# Mutating a nanobody against a cytochrome c biogenesis protein

The starting design was a 124-residue nanobody set against a bacterial cytochrome c biogenesis protein. All structures and outcomes here were computed; none came from an experiment.

Target: MDFKFFKVEIFIPEEYVERLRESLNNIGALTIGGNYDNCMAVSKVTGYWRPLKGANPFNGEEGKLSKAEECKVEFSCKNEILKEVVAVIKRVHPYEVPVINVVPNFIE

Starting nanobody: QVQLVESGGGLVQAGGSLTLSCVASGRITSNYAIGWFRQAPGKEREFVAAIQLSDGSTNYADSVKGRFTISRDDAKNTVYLQMNSLKPEETAVYYCAAWPVSPYGIMKERDIYWGQGTQVTVSS

Residues are numbered sequentially along each chain, without an antibody scheme. The binder's CDR3 made most of the contacts, running from the target's strands at Phe11, Trp49 and Glu70 to its loop around Pro94, Tyr95 and Glu96. CDR1 met target Glu15 and Glu69, while CDR2 and the framework lay along the target's Pro57 to Lys67 stretch. This design was the first running best.

## 1. Asn31 to Arg and Tyr113 to Ile

Binder Asn31 in CDR1 hydrogen-bonded to the backbone of target Glu69, and Tyr113 in CDR3 to target Glu15. The pair was predicted to be detrimental to binding relative to the running best.

No reliable pose emerged. Isoleucine lacks tyrosine's hydroxyl, which may have mattered, but neither mutation was tested alone.

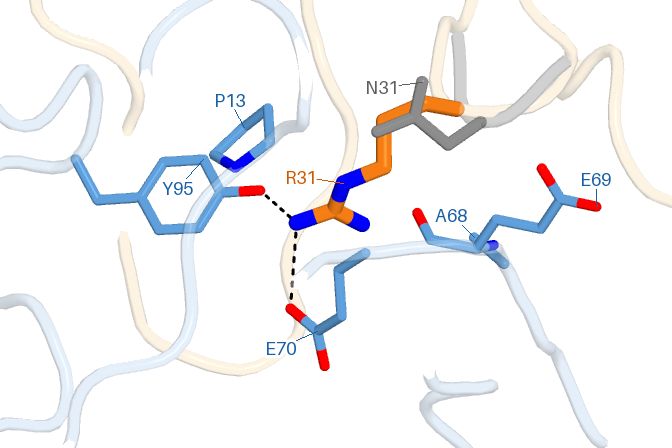
Asn31 to Arg near target Glu69 and Glu70, with the old side chain gray, the new one orange and target residues blue. In every panel, a dashed line is a polar contact in that particular model; only those that persist from model to model count as bonds in the text.

## 2. Gln52 to Lys and Gly105 to Ala

Gln52 in CDR2 grazed target Trp49, Gly60, Ser66 and Lys67, while Gly105 in CDR3 brushed target Asn59, Tyr95 and Val97. Once both mutations were introduced, the predicted interaction weakened.

The binder could not be placed with confidence. The new lysine may have repelled target Lys67, or CDR3 may have needed glycine's backbone freedom.

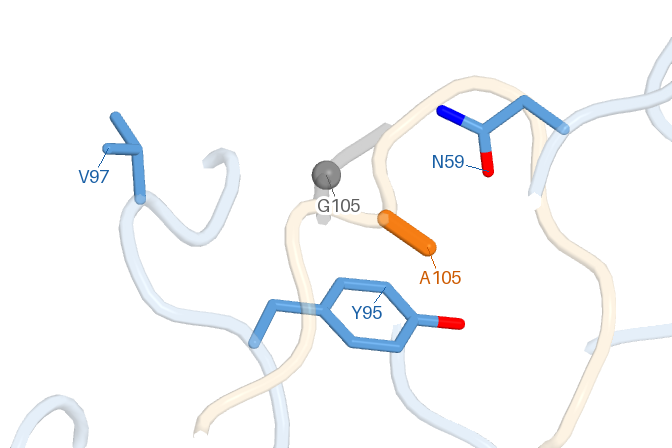
Gly105 to Ala beside target Asn59, Tyr95 and Val97.

## 3. Val101 to Thr and Gly105 to Ser

In CDR3, Val101 rested against target Trp49, and Gly105 made only glancing contact. This variant was expected to bind more weakly than the running best.

Its pose was uncertain too. Threonine resembles valine in shape but brings a hydroxyl, plausibly a poorer partner for tryptophan's ring; losing glycine was another possible cause.

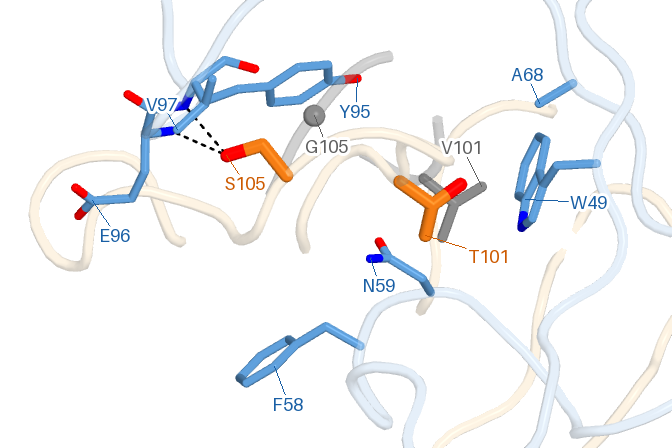
Val101 to Thr and Gly105 to Ser near target Trp49, Asn59 and Tyr95.

## 4. Lys108 to Arg and Glu109 to Pro

In CDR3, Lys108 hydrogen-bonded to the backbone of target Lys90, Arg91, His93 and Pro94, while Glu109 only skimmed target Glu96. The computed call was better, and this variant became the running best.

The pose shifted. Arg108 formed a salt bridge and a backbone hydrogen bond with Glu96, and binder Arg110 took over the vacated site. Pro109 settled against target Phe58 and Tyr95. Replacing an acid near Glu96 with a rigid, nonpolar ring plausibly helped, although the mutations' effects could not be separated.

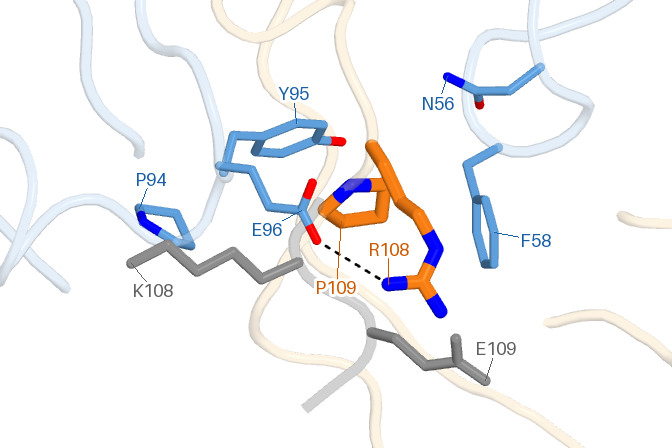
Lys108 to Arg and Glu109 to Pro near target Phe58, Tyr95 and Glu96, with the old binder laid onto the new pose.

## 5. Trp99 to Val and Arg108 to Lys

In CDR3, Trp99 lay against target Phe58 and hydrogen-bonded to its backbone; Arg108 paired with target Glu96. When both were replaced, the modelled complex was much weaker.

The binder moved, and Lys108 returned to the target backbone around Arg91. Val99 still touched Phe58, but without the hydrogen bond. Losing tryptophan's broad ring and its donor was a plausible cause.

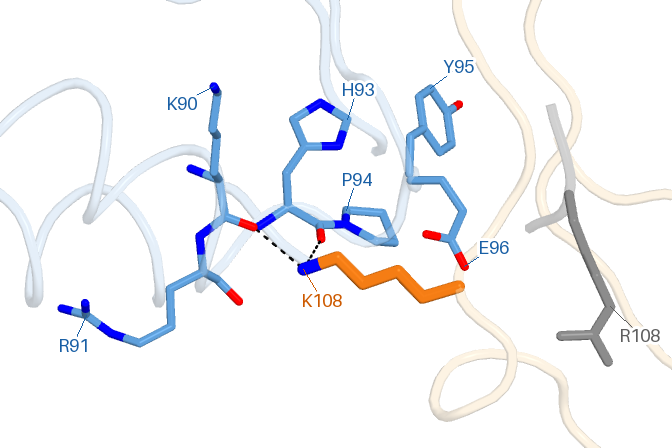
Arg108 to Lys near target Arg91, His93 and Glu96, with the old binder laid onto the new pose.

## 6. Val101 to Gln, Pro103 to Asn and Gly105 to Trp

Binder Val101 and Pro103 both touched target Trp49 and Ala68, with Pro103 also reaching Gly47 and Glu70; Gly105 hardly engaged the target. Under these mutations, predicted affinity went down sharply.

No dependable pose remained. Polar amides on a largely nonpolar patch, or tryptophan's bulk in place of glycine, could each have been responsible.

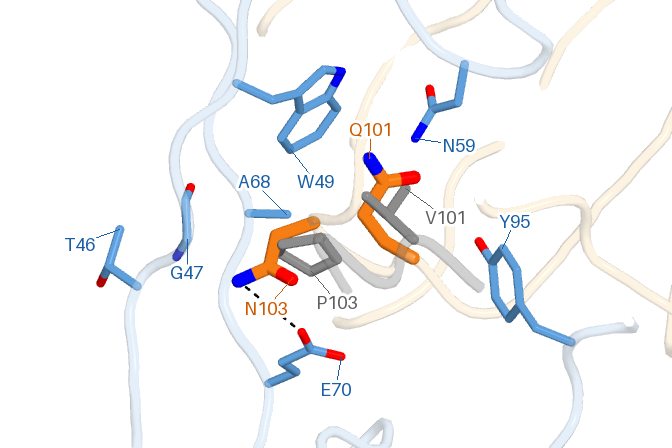
Pro103 to Asn and Val101 to Gln near target Gly47, Trp49 and Ala68.

## 7. Trp99 to Ile, Arg108 to Ile and Arg110 to Trp

Binder Trp99 held target Phe58, Arg108 paired with Glu96, and Arg110 hydrogen-bonded to the target backbone at Lys90, Arg91, His93 and Pro94. The combination was predicted to be highly detrimental to binding.

The model gave no trustworthy placement. Removing both positive charges probably hurt, since one faced an acid and the other the end of a helix, where exposed carbonyls welcome cations.

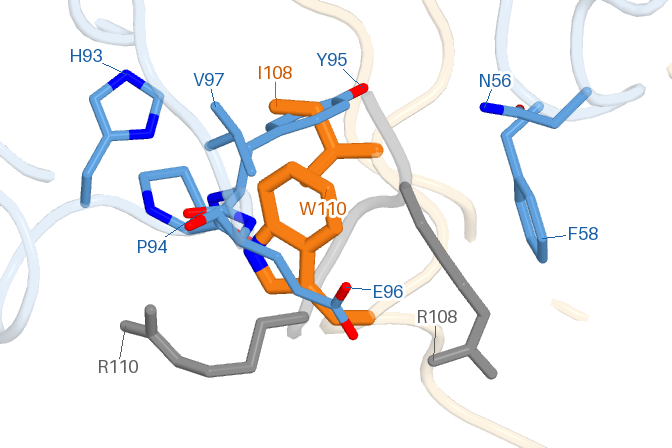
Arg110 to Trp and Arg108 to Ile near target Pro94, Tyr95 and Glu96, with the variant laid onto the earlier design's pose.

## 8. Gly105 to Arg and Pro109 to Asp

Binder Gly105 sat lightly by target Tyr95 and Val97, and Pro109 leaned on Phe58 and Tyr95. Once these mutations were introduced, the computed interaction weakened greatly.

The pose was unresolved. Aspartate would put a charge against aromatic rings, and arginine might crowd the loop.

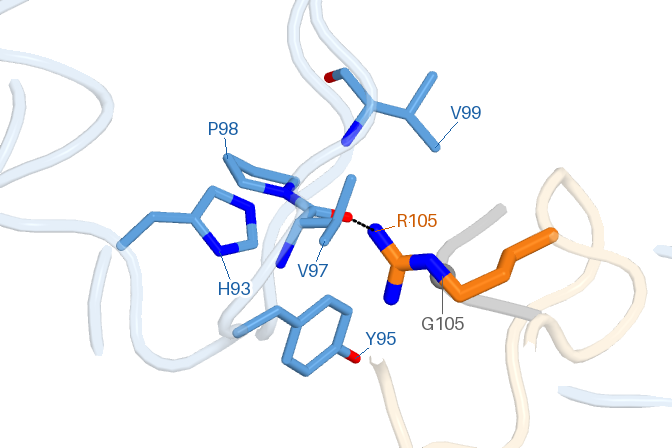
Gly105 to Arg near target His93, Tyr95 and Val97.

## 9. Val101 to Phe and Gly105 to Asn

Binder Val101 touched target Trp49 and Ala68, while Gly105 stayed at the edge of contact. This variant was predicted to bind more weakly than the running best.

Yet Phe101 added target Asn59, and Asn105 hydrogen-bonded to target His93 and the backbone of Phe11 and Val99. These gains did not explain the outcome; loop strain was one possibility.

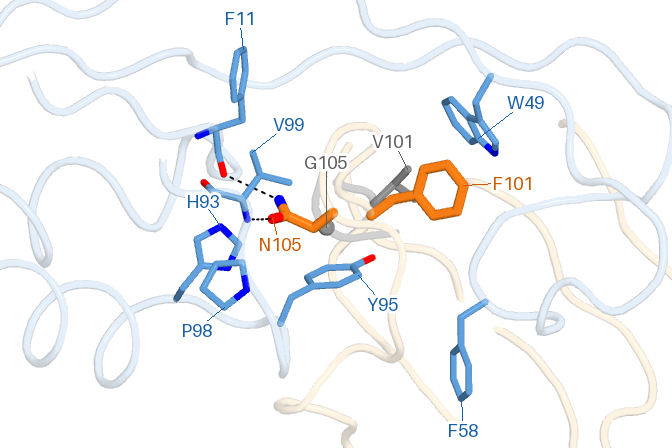
Val101 to Phe and Gly105 to Asn near target Phe11, Trp49 and His93.

## 10. Asn31 to Thr and Pro109 to Asp

Binder Asn31 now only grazed target Glu69, whereas Pro109 nestled against Phe58 and Tyr95. The computed call was much worse.

No convincing pose was found. Asp109 had now appeared with different partners and failed similarly, making the loss of proline the likelier cause.

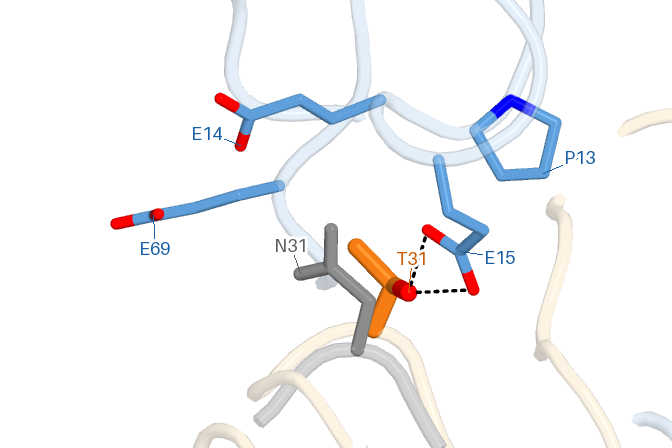
Asn31 to Thr near target Glu15 and Glu69.

## 11. Ser102 to Asn, Pro103 to Val and Ile112 to Val

In CDR3, Ser102 hydrogen-bonded to target Glu70, Pro103 covered Gly47, Trp49, Ala68 and Glu70, and Ile112 touched Phe58. When all three changed, the predicted complex was weaker.

Asn102 lost the Glu70 bond, and Val103 left Trp49 and Ala68, while Val112 kept Phe58. Serine and proline apparently fitted this strand surface better.

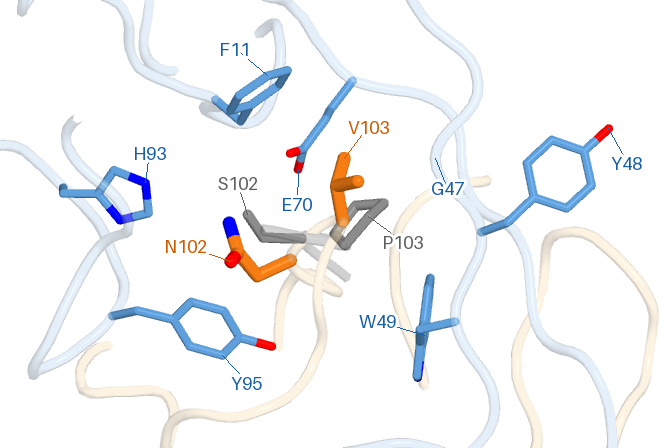
Pro103 to Val and Ser102 to Asn near target Trp49, Glu70 and Tyr95.

## 12. Tyr32 to Thr, Ser102 to Val and Tyr104 to Trp

Tyr32 in CDR1 hydrogen-bonded to target Glu15, and Ser102 to Glu70. Tyr104 in CDR3 lay against target Phe11 and Val99. Under these mutations, modelled affinity went down.

Thr32 made no lasting contact. Val102 and Trp104 kept nonpolar contacts but lost their hydrogen bonds, including those to Glu70. Leaving the target's acids with fewer partners probably contributed.

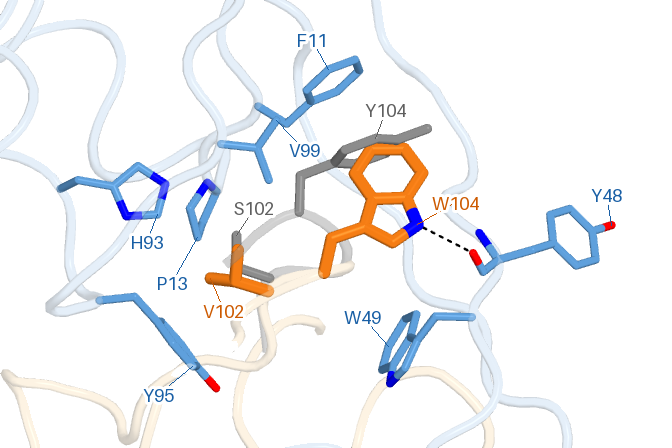
Ser102 to Val and Tyr104 to Trp near target Phe11, Tyr95 and Val99.

## 13. Ala33 to Ser, Tyr104 to Phe and Arg108 to Lys

Ala33 in CDR1 had no lasting target contact, Tyr104 lay against target Phe11 and Val99, and Arg108 paired with Glu96. The set was predicted to be beneficial for binding, and became the running best.

Ser33 hydrogen-bonded to target Asn59, and Phe104 added target Gly47, perhaps fitting more snugly without a hydroxyl. Lys108 lost the salt bridge but kept the backbone bond to Glu96 and reached Phe58. Credit could not be divided, but lysine's presence here pointed toward Val99 in the binder as the problem in variant 5.

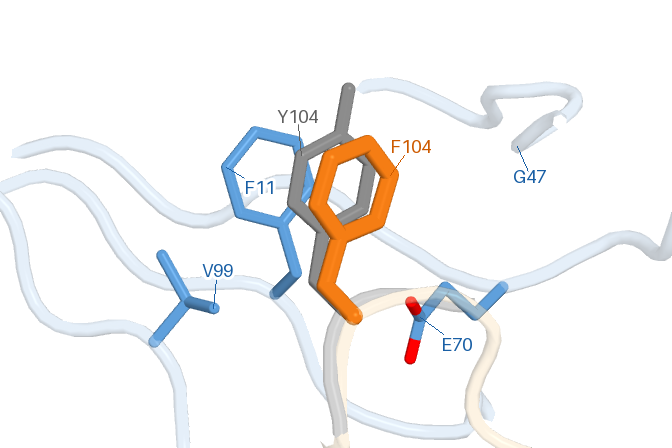
Tyr104 to Phe beside target Phe11, Gly47 and Val99.

## 14. Arg27 to Met, Ser33 to Lys and Arg110 to Leu

Arg27 in CDR1 made no steady contact, Ser33 bonded to target Asn59, and Arg110 engaged the target's helix end around Arg91. Once these mutations were introduced, the predicted interaction weakened.

Met27 remained unengaged, and Lys33 only brushed the target. Leu110 retained Pro94, Tyr95 and Glu96 but could not donate arginine's side-chain hydrogen bonds, a likely cost.

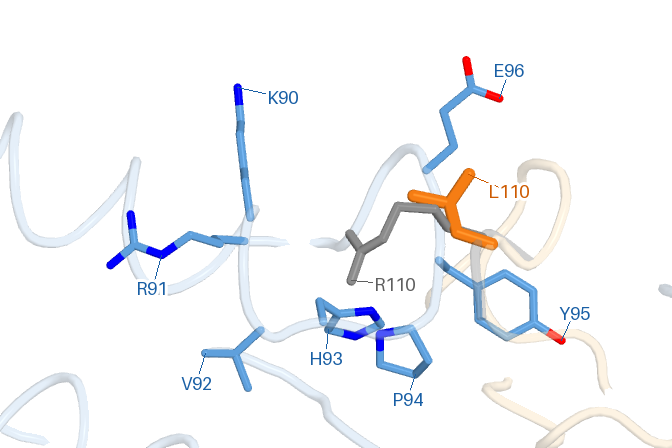
Arg110 to Leu near target Lys90, Arg91 and His93.

## 15. Pro103 to His and Pro109 to Val

Binder Pro103 lay over target Gly47, Trp49, Ala68 and Glu70, and Pro109 against Phe58 and Tyr95. This variant was expected to bind far more weakly than the running best.

His103 hydrogen-bonded to Glu70 and moved to target Phe11 and Val99, while binder Phe104 lost Phe11. Val109 disengaged. The prolines may have been shaping the loop as well as supplying contact.

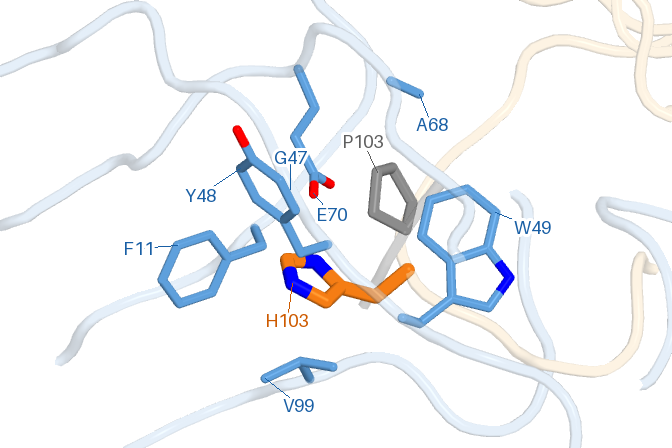
Pro103 to His near target Phe11, Trp49 and Glu70.

## 16. Phe104 to Tyr and Arg110 to Ala

Binder Phe104 touched target Phe11, Gly47 and Val99, and Arg110 capped the target's helix. The computed call was much worse.

The pose shifted, Tyr104 lost Gly47 and the backbone bond to Glu70, and Ala110 held no steady contact. Since earlier running bests had tolerated Tyr104, removing arginine was probably the larger blow.

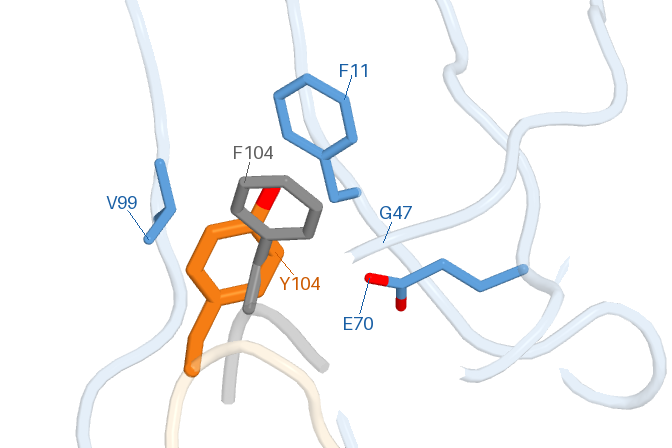
Phe104 to Tyr beside target Phe11, Gly47 and Val99.

## 17. Ser54 to Ala and Ser102 to Trp

Ser54 in CDR2 skimmed target Lys67, while Ser102 touched Pro13 and Tyr95 and bonded to Glu70. When both were mutated, the modelled complex was much weaker.

Ala54 lost contact. Trp102 kept a Glu70 bond and spread across target Phe11, His93, Pro98 and Val99, but binder Ser33 and Gln52 lost hydrogen bonds. The bulky ring may have disturbed the fit elsewhere.

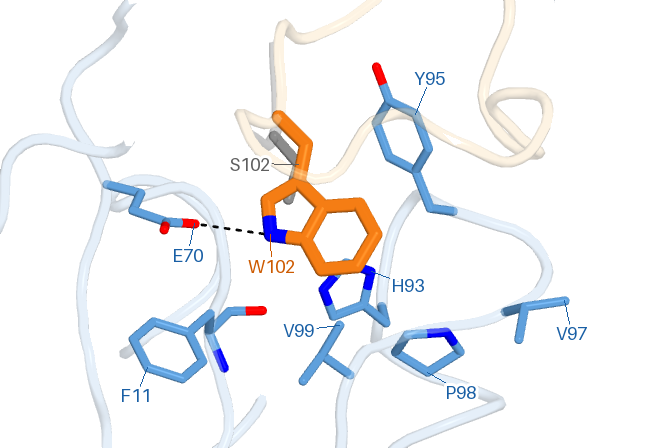
Ser102 to Trp near target Phe11, Glu70 and Tyr95.

## 18. Gln52 to Tyr and Thr58 to Asn

In CDR2, Gln52 touched target Trp49 and hydrogen-bonded to the backbone of Gly60, while Thr58's backbone bonded to target Glu61. Under these mutations, predicted affinity went up, giving a new running best.

Tyr52 lay against Trp49 and Ser66 and bonded to the backbone of Lys67. Asn58 kept the Glu61 bond, and binder Asp55 gained hydrogen bonds to target Lys64 and Ser66. Tyrosine's ring and hydroxyl plausibly suited this mixed surface, though it was not tested alone.

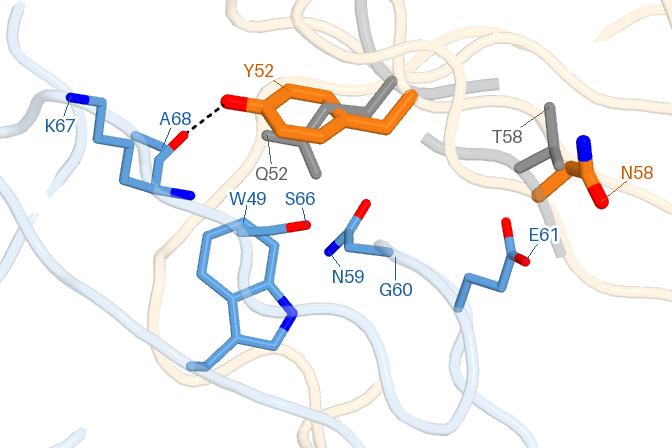
Gln52 to Tyr and Thr58 to Asn near target Trp49, Glu61, Ser66 and Lys67.

## The resulting design

Variant 18 was the overall best, with a confidently modelled interface and far better predicted binding than the start. It carried Ala33 to Ser, Gln52 to Tyr, Thr58 to Asn, Tyr104 to Phe and Glu109 to Pro; position 108 had returned to lysine.

Final nanobody: QVQLVESGGGLVQAGGSLTLSCVASGRITSNYSIGWFRQAPGKEREFVAAIYLSDGSNNYADSVKGRFTISRDDAKNTVYLQMNSLKPEETAVYYCAAWPVSPFGIMKPRDIYWGQGTQVTVSS

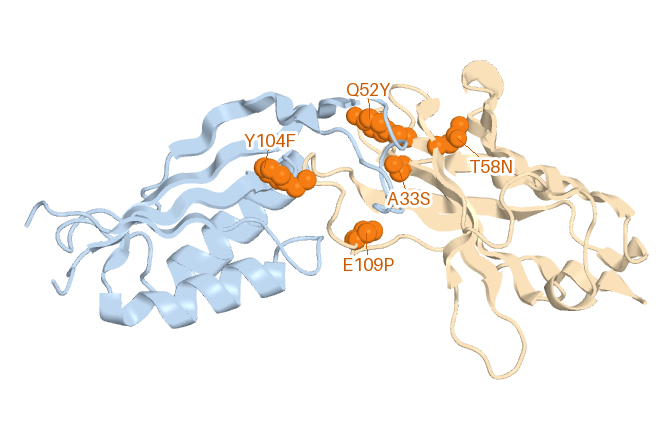
The final complex, with the target pale blue, the binder pale orange and side chains that differ from the start as orange spheres.

## What the target wants

The predictions favored nonpolar and aromatic cover for the target's exposed rings: binder Trp99 and Pro109 at Phe58, Tyr52, Val101 and Pro103 at Trp49, and Phe104 at Phe11. They also favored well-placed hydrogen-bond donors: binder Arg110 at the helix end around Arg91, Ser102 at Glu70, Tyr32 at Glu15 and Ser33 at Asn59. Lysine or arginine served at binder position 108, beside target Glu96.

Every variant that replaced Trp99, Val101, Ser102, Pro103, Gly105, Pro109 or Arg110 fared worse, although each carried other mutations too. The predictions therefore argued against removing the CDR3 prolines, glycine or helix-capping arginine, and against adding bulk to that loop merely to gain contacts.